# Nanobody edits against a Brachyspira DUF2314 protein

The target is a DUF2314 domain-containing protein from Brachyspira.

Target sequence, possibly a single domain: MIKFYLENAFELNKEYPDTFKIPPQKEIDSLKLDDYVKLIFTEENAVPERMWVKITNINGDNFTGILDNDPYCLKSVKCGDKIVFKTENIIDTYLNS

Starting nanobody, numbered sequentially like the target: QVQLQESGGGLVQAGGSLRLSCTTSGLTPDVYALSWFRQAPGEEREFVGAILWFDGRADYADSVKGRFTISRDNAKNTFYLQMNSLKTEDTAVYYCAALDGGGRRRAGNLIYWGQGTQVTVSS

Predicted structure:
Amino acid sequence: MIKFYLENAFELNKEYPDTFKIPPQKEIDSLKLDDYVKLIFTEENAVPERMWVKITNINGDNFTGILDNDPYCLKSVKCGDKIVFKTENIIDTYLNS
Amino acid sequence: QVQLQESGGGLVQAGGSLRLSCTTSGLTPDVYALSWFRQAPGEEREFVGAILWFDGRADYADSVKGRFTISRDNAKNTFYLQMNSLKTEDTAVYYCAALDGGGRRRAGNLIYWGQGTQVTVSS
């Protein structure tokens, strides 16, 4: 069964601080419903894909959103899917203003 | 403009080796990976391997692990697929690709493809 997982951006930033950047905490704290975050979706036997998710629910460090891209290579996820994720998974933000 | 050009394909006997090259130009700062894919007749295009920018490590599909190696030459804007211990099952058109995260704009994920190069492994 093909499954995806989300990469932990905090761990990647800690291990590769010069080459893997994460949003400042201030940007993460400013997220609200209908903002977008970028996550890394990874499957075995596939290249990871960096895709946008529109936030639909925020409860502390726990988020739910809707995937806003179709993957090119991943098989376990598609545009419109509900994505459950945490603050630690966020690699970028796009704030609707 | 982002351009990728494969070369080095051809006919090779099973058990042999072949090195493919992918010359790149116009890559954006948001490109985060270079990858090889392949497509055999009547099949979907499948992942072969990739190299990621942030850690410089390569990852491979199970079907080629231990036989294929990806490397880069940044001075030549070229990355390579070294294919060893080739099998007839490796016969396919091989594509290089660049994966672009779209930056901070909501453009979404982008993939740029080369034209492909044929690899034929005879028994």
């Amino acid at each position: 069964m093909i499954k995806f997982y989300l990469e932990n951006a905090f761990e990647l930033n800690k291990e590769y601080p010069d080459t893997f950047k994460i949003p400042p905490q201030k940007e993460i704290d400013s997220l609200k419903l209908d903002d977008y975050v970028k996550l890394i979706f990874t499957e075995e036997n596939a290249v990871p894909e960096r895709m946008w998710v529109k936030i639909t629910n925020i409860n502390g460090d726990n988020f739910t959103g809707i995937l806003d891209n179709d993957p090119y290579c991943l098989k376990s996820v598609k545009c419109g899917d509900k994505i459950v994720f945490k603050t630690e998974n966020i690699i970028d933000t796009y704030l609707n203003s | 403009q982002v351009q990728l050009q494969e070369s080095g394909g051809g006919l090779v006997q099973a058990g042999g080796s072949l090195r493919l090259s992918c010359t790149t130009s116009g890559l954006t700062p948001d490109v985060y990976a270079l990858s090889w894919f392949r497509q055999a007749p009547g099949e979907e295009r499948e992942f072969v391997g990739a190299i990621l920018w942030f850690d410089g490590r390569a990852d491979y599909a199970d079907s080629v692990k231990g036989r294929f190696t990806i490397s880069r030459d940044n001075a030549k804007n070229t990355f390579y697929l070294q294919m060893n211990s080739l099998k007839t099952e490796d016969t396919a058109v091989y594509y290089c690709a660049a994966l672009d995260g779209g930056g901070r704009r909501r453009a979404g994920n982008l993939i740029y493809w080369g034209q492909g190069t044929q690899v034929t492994v005879s028994s």

All structures and changes in binding described here are computational predictions, not measurements.

## 1. F54Y

The CDR2 edit F54Y is predicted to be tolerated, with no gain, and is not retained. Like phenylalanine, tyrosine rests against the target's Leu12, Tyr16, Thr19 and Phe20 and keeps a backbone hydrogen bond to Thr19. The added hydroxyl finds no evident partner.

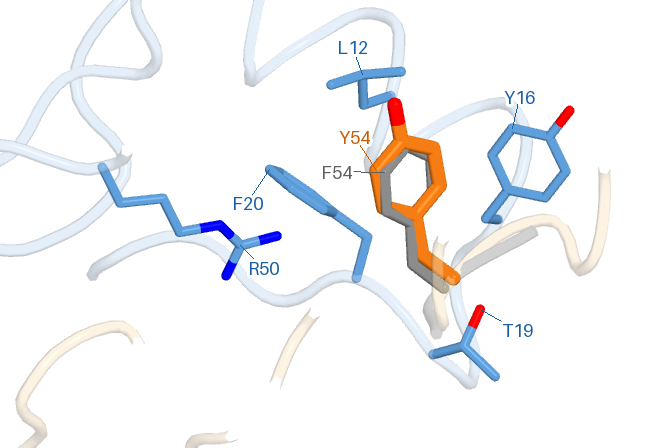
F54Y beside target Leu12, Tyr16, Thr19 and Phe20, with the old side chain gray, the new orange and target residues blue. Dashes in these pictures mark polar contacts in a single prediction; only those that persist from model to model count as bonds in the text.

## 2. Y32L, G103P and R104K

Combining Y32L in CDR1 with G103P and R104K in CDR3 ranks far lower than the parent sequence. Originally, Tyr32 hydrogen-bonds to the target backbone at Pro48 and Arg50, Gly103 bonds through its backbone to target Lys38, and Arg104 forms salt bridges with target Glu27 and Asp92. The edited binder cannot be placed reliably, leaving the cause unresolved.

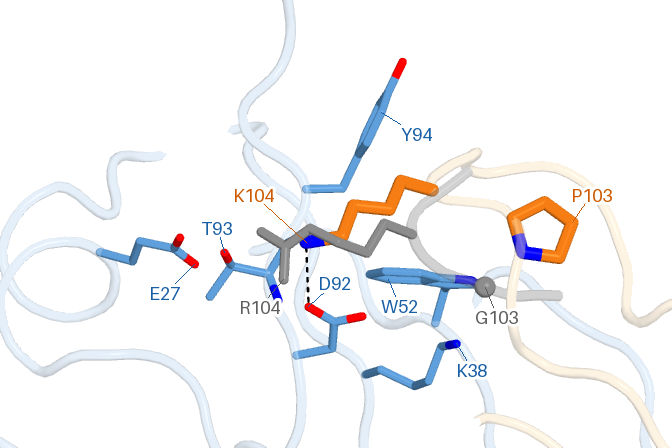
G103P and R104K near target Glu27, Lys38 and Asp92.

## 3. G108F and I111R

The predicted effect of G108F with I111R, both in CDR3, is negative. Phe108, like glycine, only grazes target Trp52 and Asn69, while Arg111 retains isoleucine's contact with target Tyr72. These similar contacts do not explain the decline.

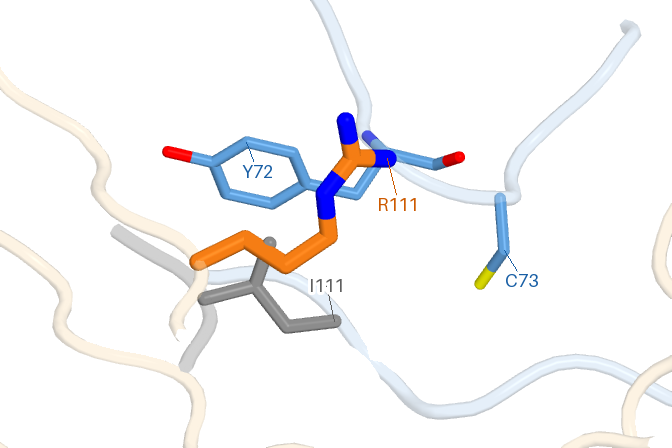
I111R beside target Tyr72 and Cys73.

## 4. F54Y, A107P and N109T

F54Y with the CDR3 edits A107P and N109T ranks level with the parent sequence, which stays. Tyr54 preserves its predecessor's contacts, and position 107 remains peripheral. Asn109 hydrogen-bonds to target Glu49 and touches Met51, Asn69 and Tyr72; threonine instead leans on Glu49 and bonds to the Arg50 backbone. Binder Tyr32 loses its own bond to that backbone, so gains and losses may cancel.

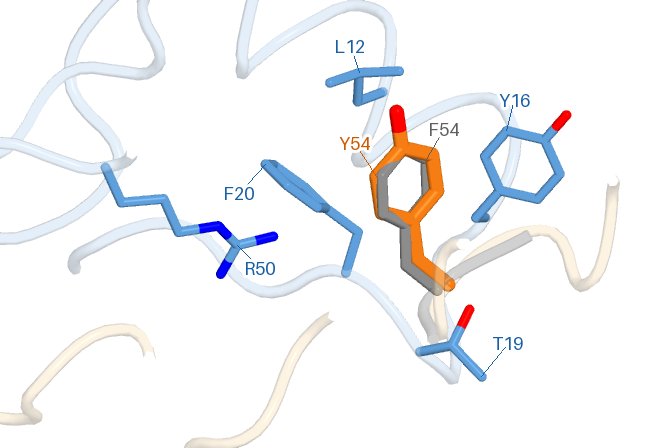
F54Y beside target Leu12, Tyr16, Thr19 and Phe20.

## 5. Y32E

Y32E alone is predicted to be severely damaging. Glutamate gains salt bridges with target Lys38 and Arg50 but gives up tyrosine's hydrogen bonds to the Pro48 and Arg50 backbone. Complementary charge apparently cannot replace a ring that lies against Arg50 while presenting a hydrogen-bond donor.

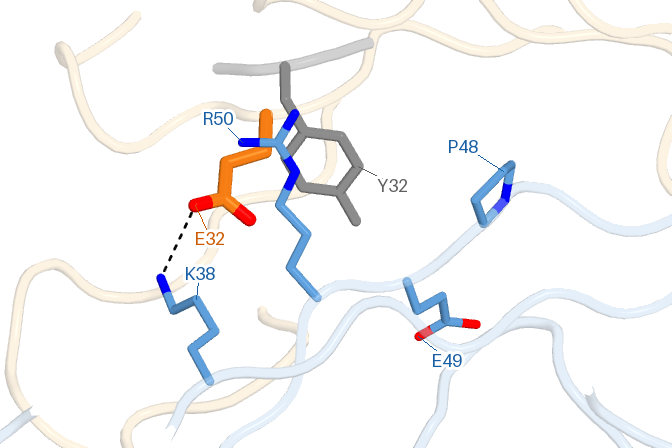
Y32E among target Lys38, Pro48 and Arg50.

## 6. G101L, R105P and N109L

Together, the CDR3 edits G101L, R105P and N109L have a strongly negative predicted effect. Leu101 touches target Lys38 and Arg50, and Pro105 meets target Tyr36, Trp52 and Tyr94. However, the original hydrogen bonds from positions 101, 105 and 109 to target Lys38, Trp52 and Glu49, respectively, disappear, as do binder Arg104's salt bridges. Nonpolar contact seems a poor substitute for this polar network.

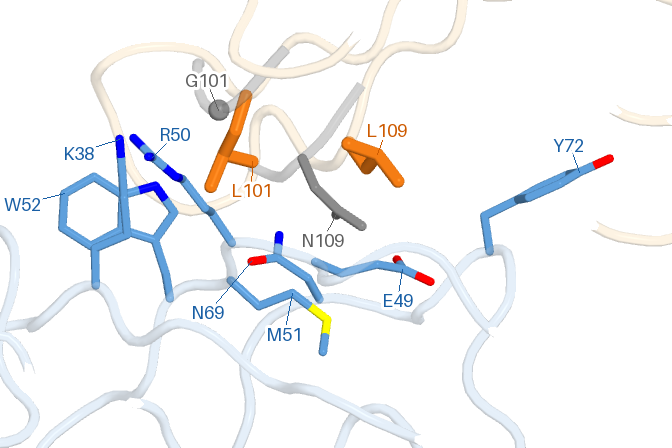
G101L and N109L near target Lys38, Glu49, Arg50 and Tyr72.

## 7. Y32I

With Y32I, the design ranks much lower. Isoleucine nestles against target Ile40, Pro48 and Arg50, but its side chain cannot reproduce tyrosine's hydrogen bonds. Binder Phe54 also loses its bond to target Thr19. Hydrophobicity alone therefore appears insufficient at position 32.

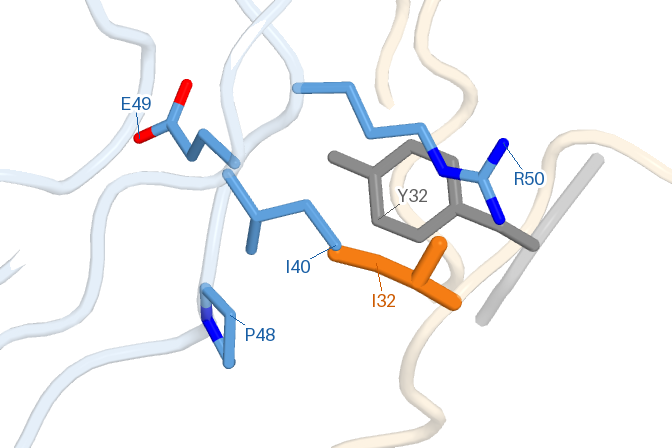
Y32I beside target Ile40, Pro48 and Arg50.

## 8. Y32D and L110Y

Y32D paired with L110Y in CDR3 is predicted to be highly damaging. The original Leu110 only brushes target Tyr72, whereas Tyr32 bonds to the target backbone. No dependable pose emerges, but the earlier single edits make removal of Tyr32 the likelier cause.

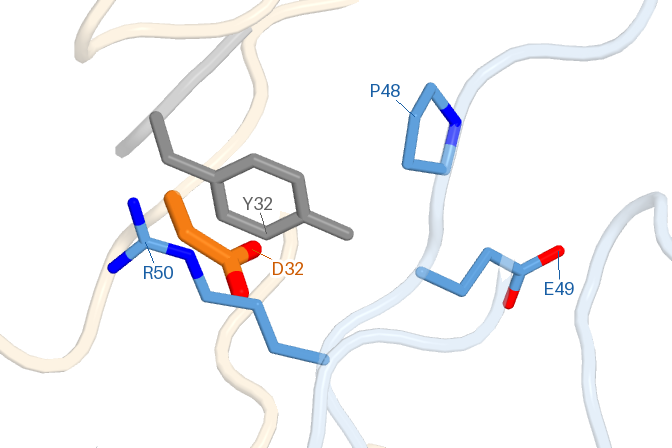
Y32D near target Pro48, Glu49 and Arg50.

## 9. W53L

W53L in CDR2 is predicted to be advantageous, and this design becomes the parent sequence. Neither tryptophan nor leucine consistently touches the target, and binder Arg104 even loses its salt bridges to target Glu27 and Asp92. The contacts do not explain the gain, which might reflect loop conformation.

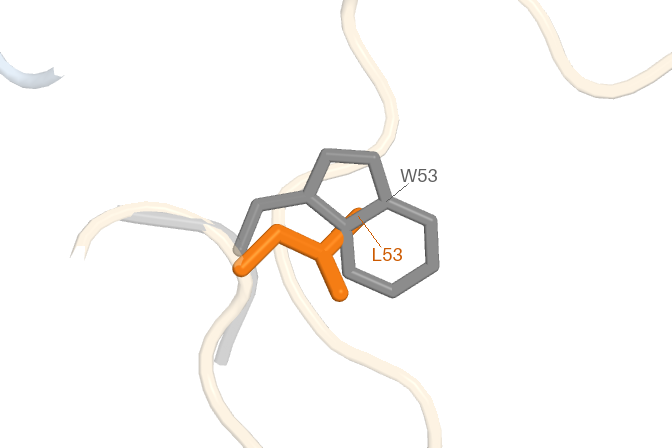
W53L, with no target residue close enough to be drawn.

## 10. A33K and A107W

A33K in CDR1 with A107W ranks far below the new parent sequence. Both alanines scarcely reach the target. Lys33 now bonds to the target's Pro48 backbone, and Trp107 meets target Tyr36, Trp52 and Tyr94 while bonding to Asp68. Yet the pose shifts: binder Tyr32 loses its bond to Pro48, and framework Phe47 leaves target Asn45 and Ala46. The added bulk may displace the binder.

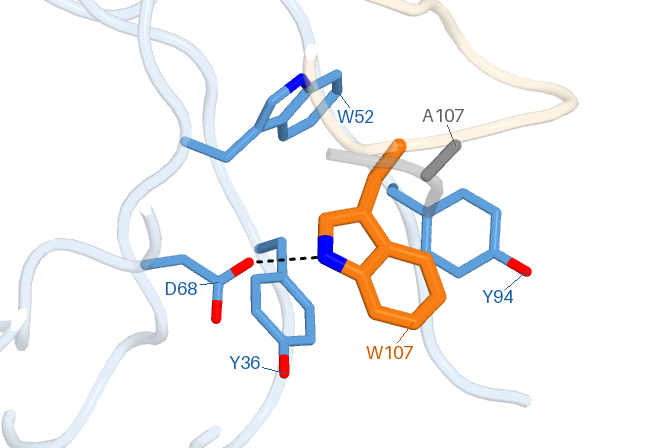
A107W near target Tyr36, Trp52, Asp68 and Tyr94, with the old binder overlaid on the new pose.

## 11. Y32L and D55N

For Y32L with D55N in CDR2, the predicted effect is strongly negative. Asn55 keeps aspartate's contact with target Tyr16. Leu32, like isoleucine earlier, touches target Ile40, Pro48 and Arg50 without tyrosine's hydrogen bonds, making it the more probable source of the loss.

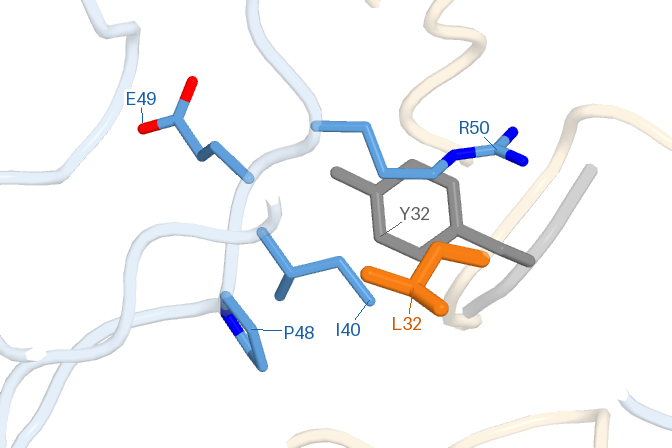
Y32L beside target Ile40, Pro48 and Arg50.

## 12. F54Y

F54Y, now alongside Leu53, is predicted to be tolerated but brings no improvement, so the parent sequence stands. Contacts at position 54 are unchanged. Binder Arg104 regains its salt bridges to target Glu27 and Asp92, suggesting that these contribute little by themselves.

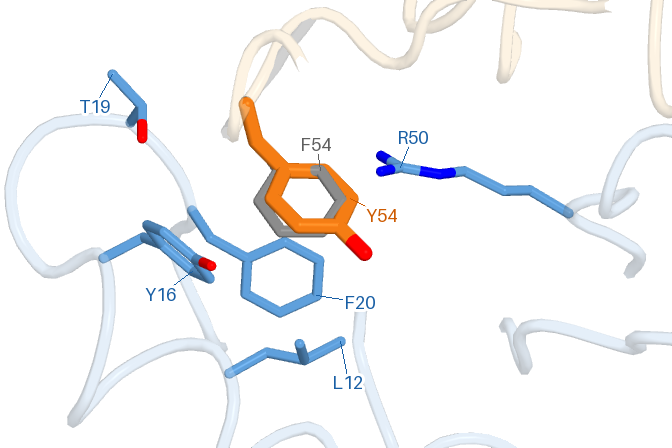
F54Y against target Leu12, Tyr16, Thr19 and Phe20.

## 13. L52P, R57Y and I111R

The CDR2 edits L52P and R57Y, together with I111R, rank far lower. In the parent sequence, Leu52 rests on target Pro48, Ile111 rests on target Tyr72, and Arg57 has no consistent partner. Proline could distort CDR2, but the new pose is too uncertain to establish a cause.

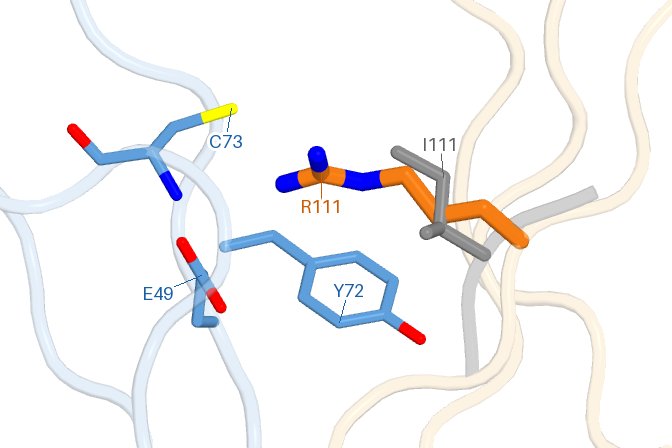
I111R near target Glu49, Tyr72 and Cys73.

## 14. G101D and N109T

G101D with N109T ranks higher, and both edits are carried forward. Asp101 keeps glycine's backbone bond to target Lys38 and adds salt bridges with Lys38 and Arg50, a basic pair well suited to a carboxylate. Thr109 exchanges asparagine's bonds to target Glu49 and Tyr72 for bonds to the Arg50 backbone. Since N109T previously appeared in a neutral design, Asp101 plausibly drives the gain, although it is never tested alone.

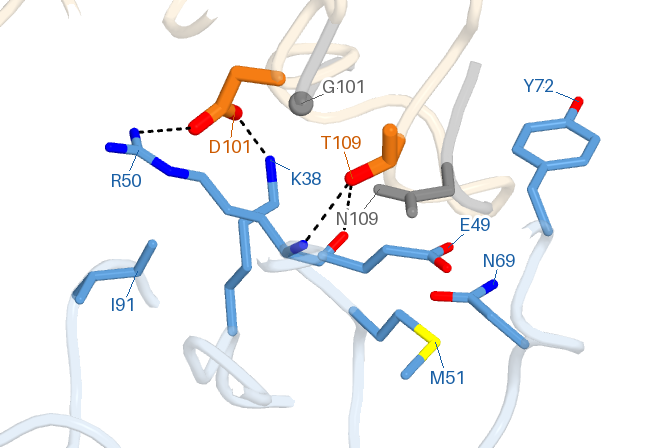
G101D and N109T near target Lys38, Glu49, Arg50 and Tyr72.

## 15. G103D and G108K

G103D and G108K in CDR3 are jointly predicted to be damaging. Asp103 loses glycine's backbone bond to target Lys38 and forms no salt bridge in return, while Lys108 merely skims target Asn69. Binder Arg104 also separates from target Asp92. The loop may need glycine's flexibility at one or both positions.

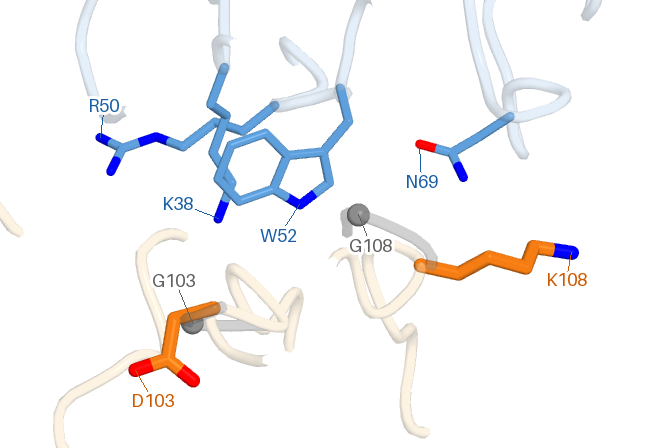
G103D and G108K near target Lys38, Trp52 and Asn69.

## 16. F54Y, D55S and L99I

F54Y and D55S, combined with L99I in CDR3, have a positive predicted effect and are retained. Each preserves its target contacts: Tyr54 with the patch around Phe20, Ser55 with Tyr16, and Ile99 with Val47. Nearby, binder Thr109 gains a hydrogen bond to target Glu49 and contact with Tyr72, while binder Arg106 gains target Trp52 but loses its salt bridge to Asp68. F54Y alone was neutral, pointing tentatively to the other edits or the combination.

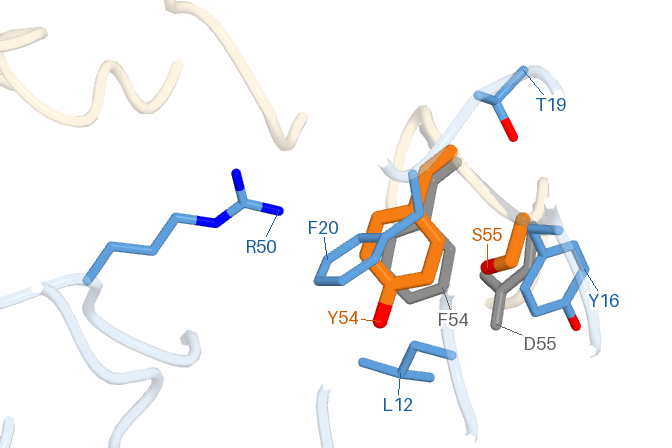
F54Y and D55S beside target Leu12, Tyr16, Thr19 and Phe20.

## What the predictions favor

The best design carries W53L, F54Y, D55S, L99I, G101D and N109T, and ranks far above the starting nanobody, with a confidently modelled interface.

Final sequence: QVQLQESGGGLVQAGGSLRLSCTTSGLTPDVYALSWFRQAPGEEREFVGAILLYSGRADYADSVKGRFTISRDNAKNTFYLQMNSLKTEDTAVYYCAAIDDGGRRRAGTLIYWGQGTQVTVSS

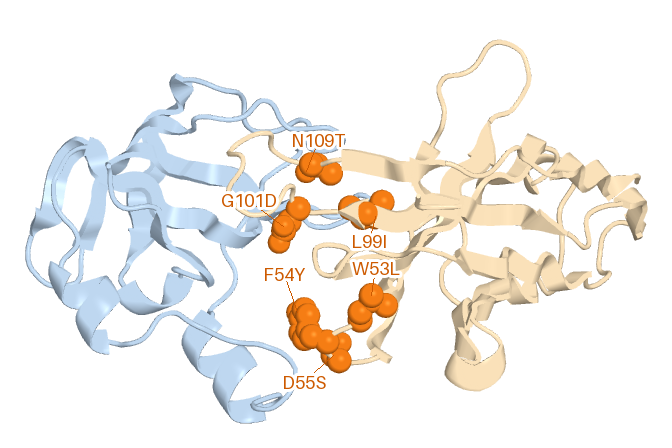
The final complex, with the target pale blue, the binder pale orange and side chains differing from the start as orange spheres.

The predictions most clearly favor tyrosine at binder position 32, lying against target Arg50 and bonding to the Pro48 backbone. They also favor, from combined edits, aspartate at 101 facing target Lys38 and Arg50, and a small polar threonine at 109 beside target Glu49. Either phenylalanine or tyrosine suits position 54, and leucine is preferred to tryptophan at 53.

Nonpolar binder residues support these positions in the model: Phe47 and Ile99 cover target Val47, Leu52 meets target Pro48, and Ile111 and Trp113 meet target Tyr72. Binder Arg106 lies against the target's aromatic Tyr36, Trp52 and Tyr94.

The main thing to avoid is replacing Tyr32, whether with acidic or aliphatic residues. Less certainly, the predictions disfavor substituting Gly103 or Gly108, placing arginine at 111, enlarging positions 33 and 107 together, and trading CDR3 hydrogen bonds for nonpolar contact.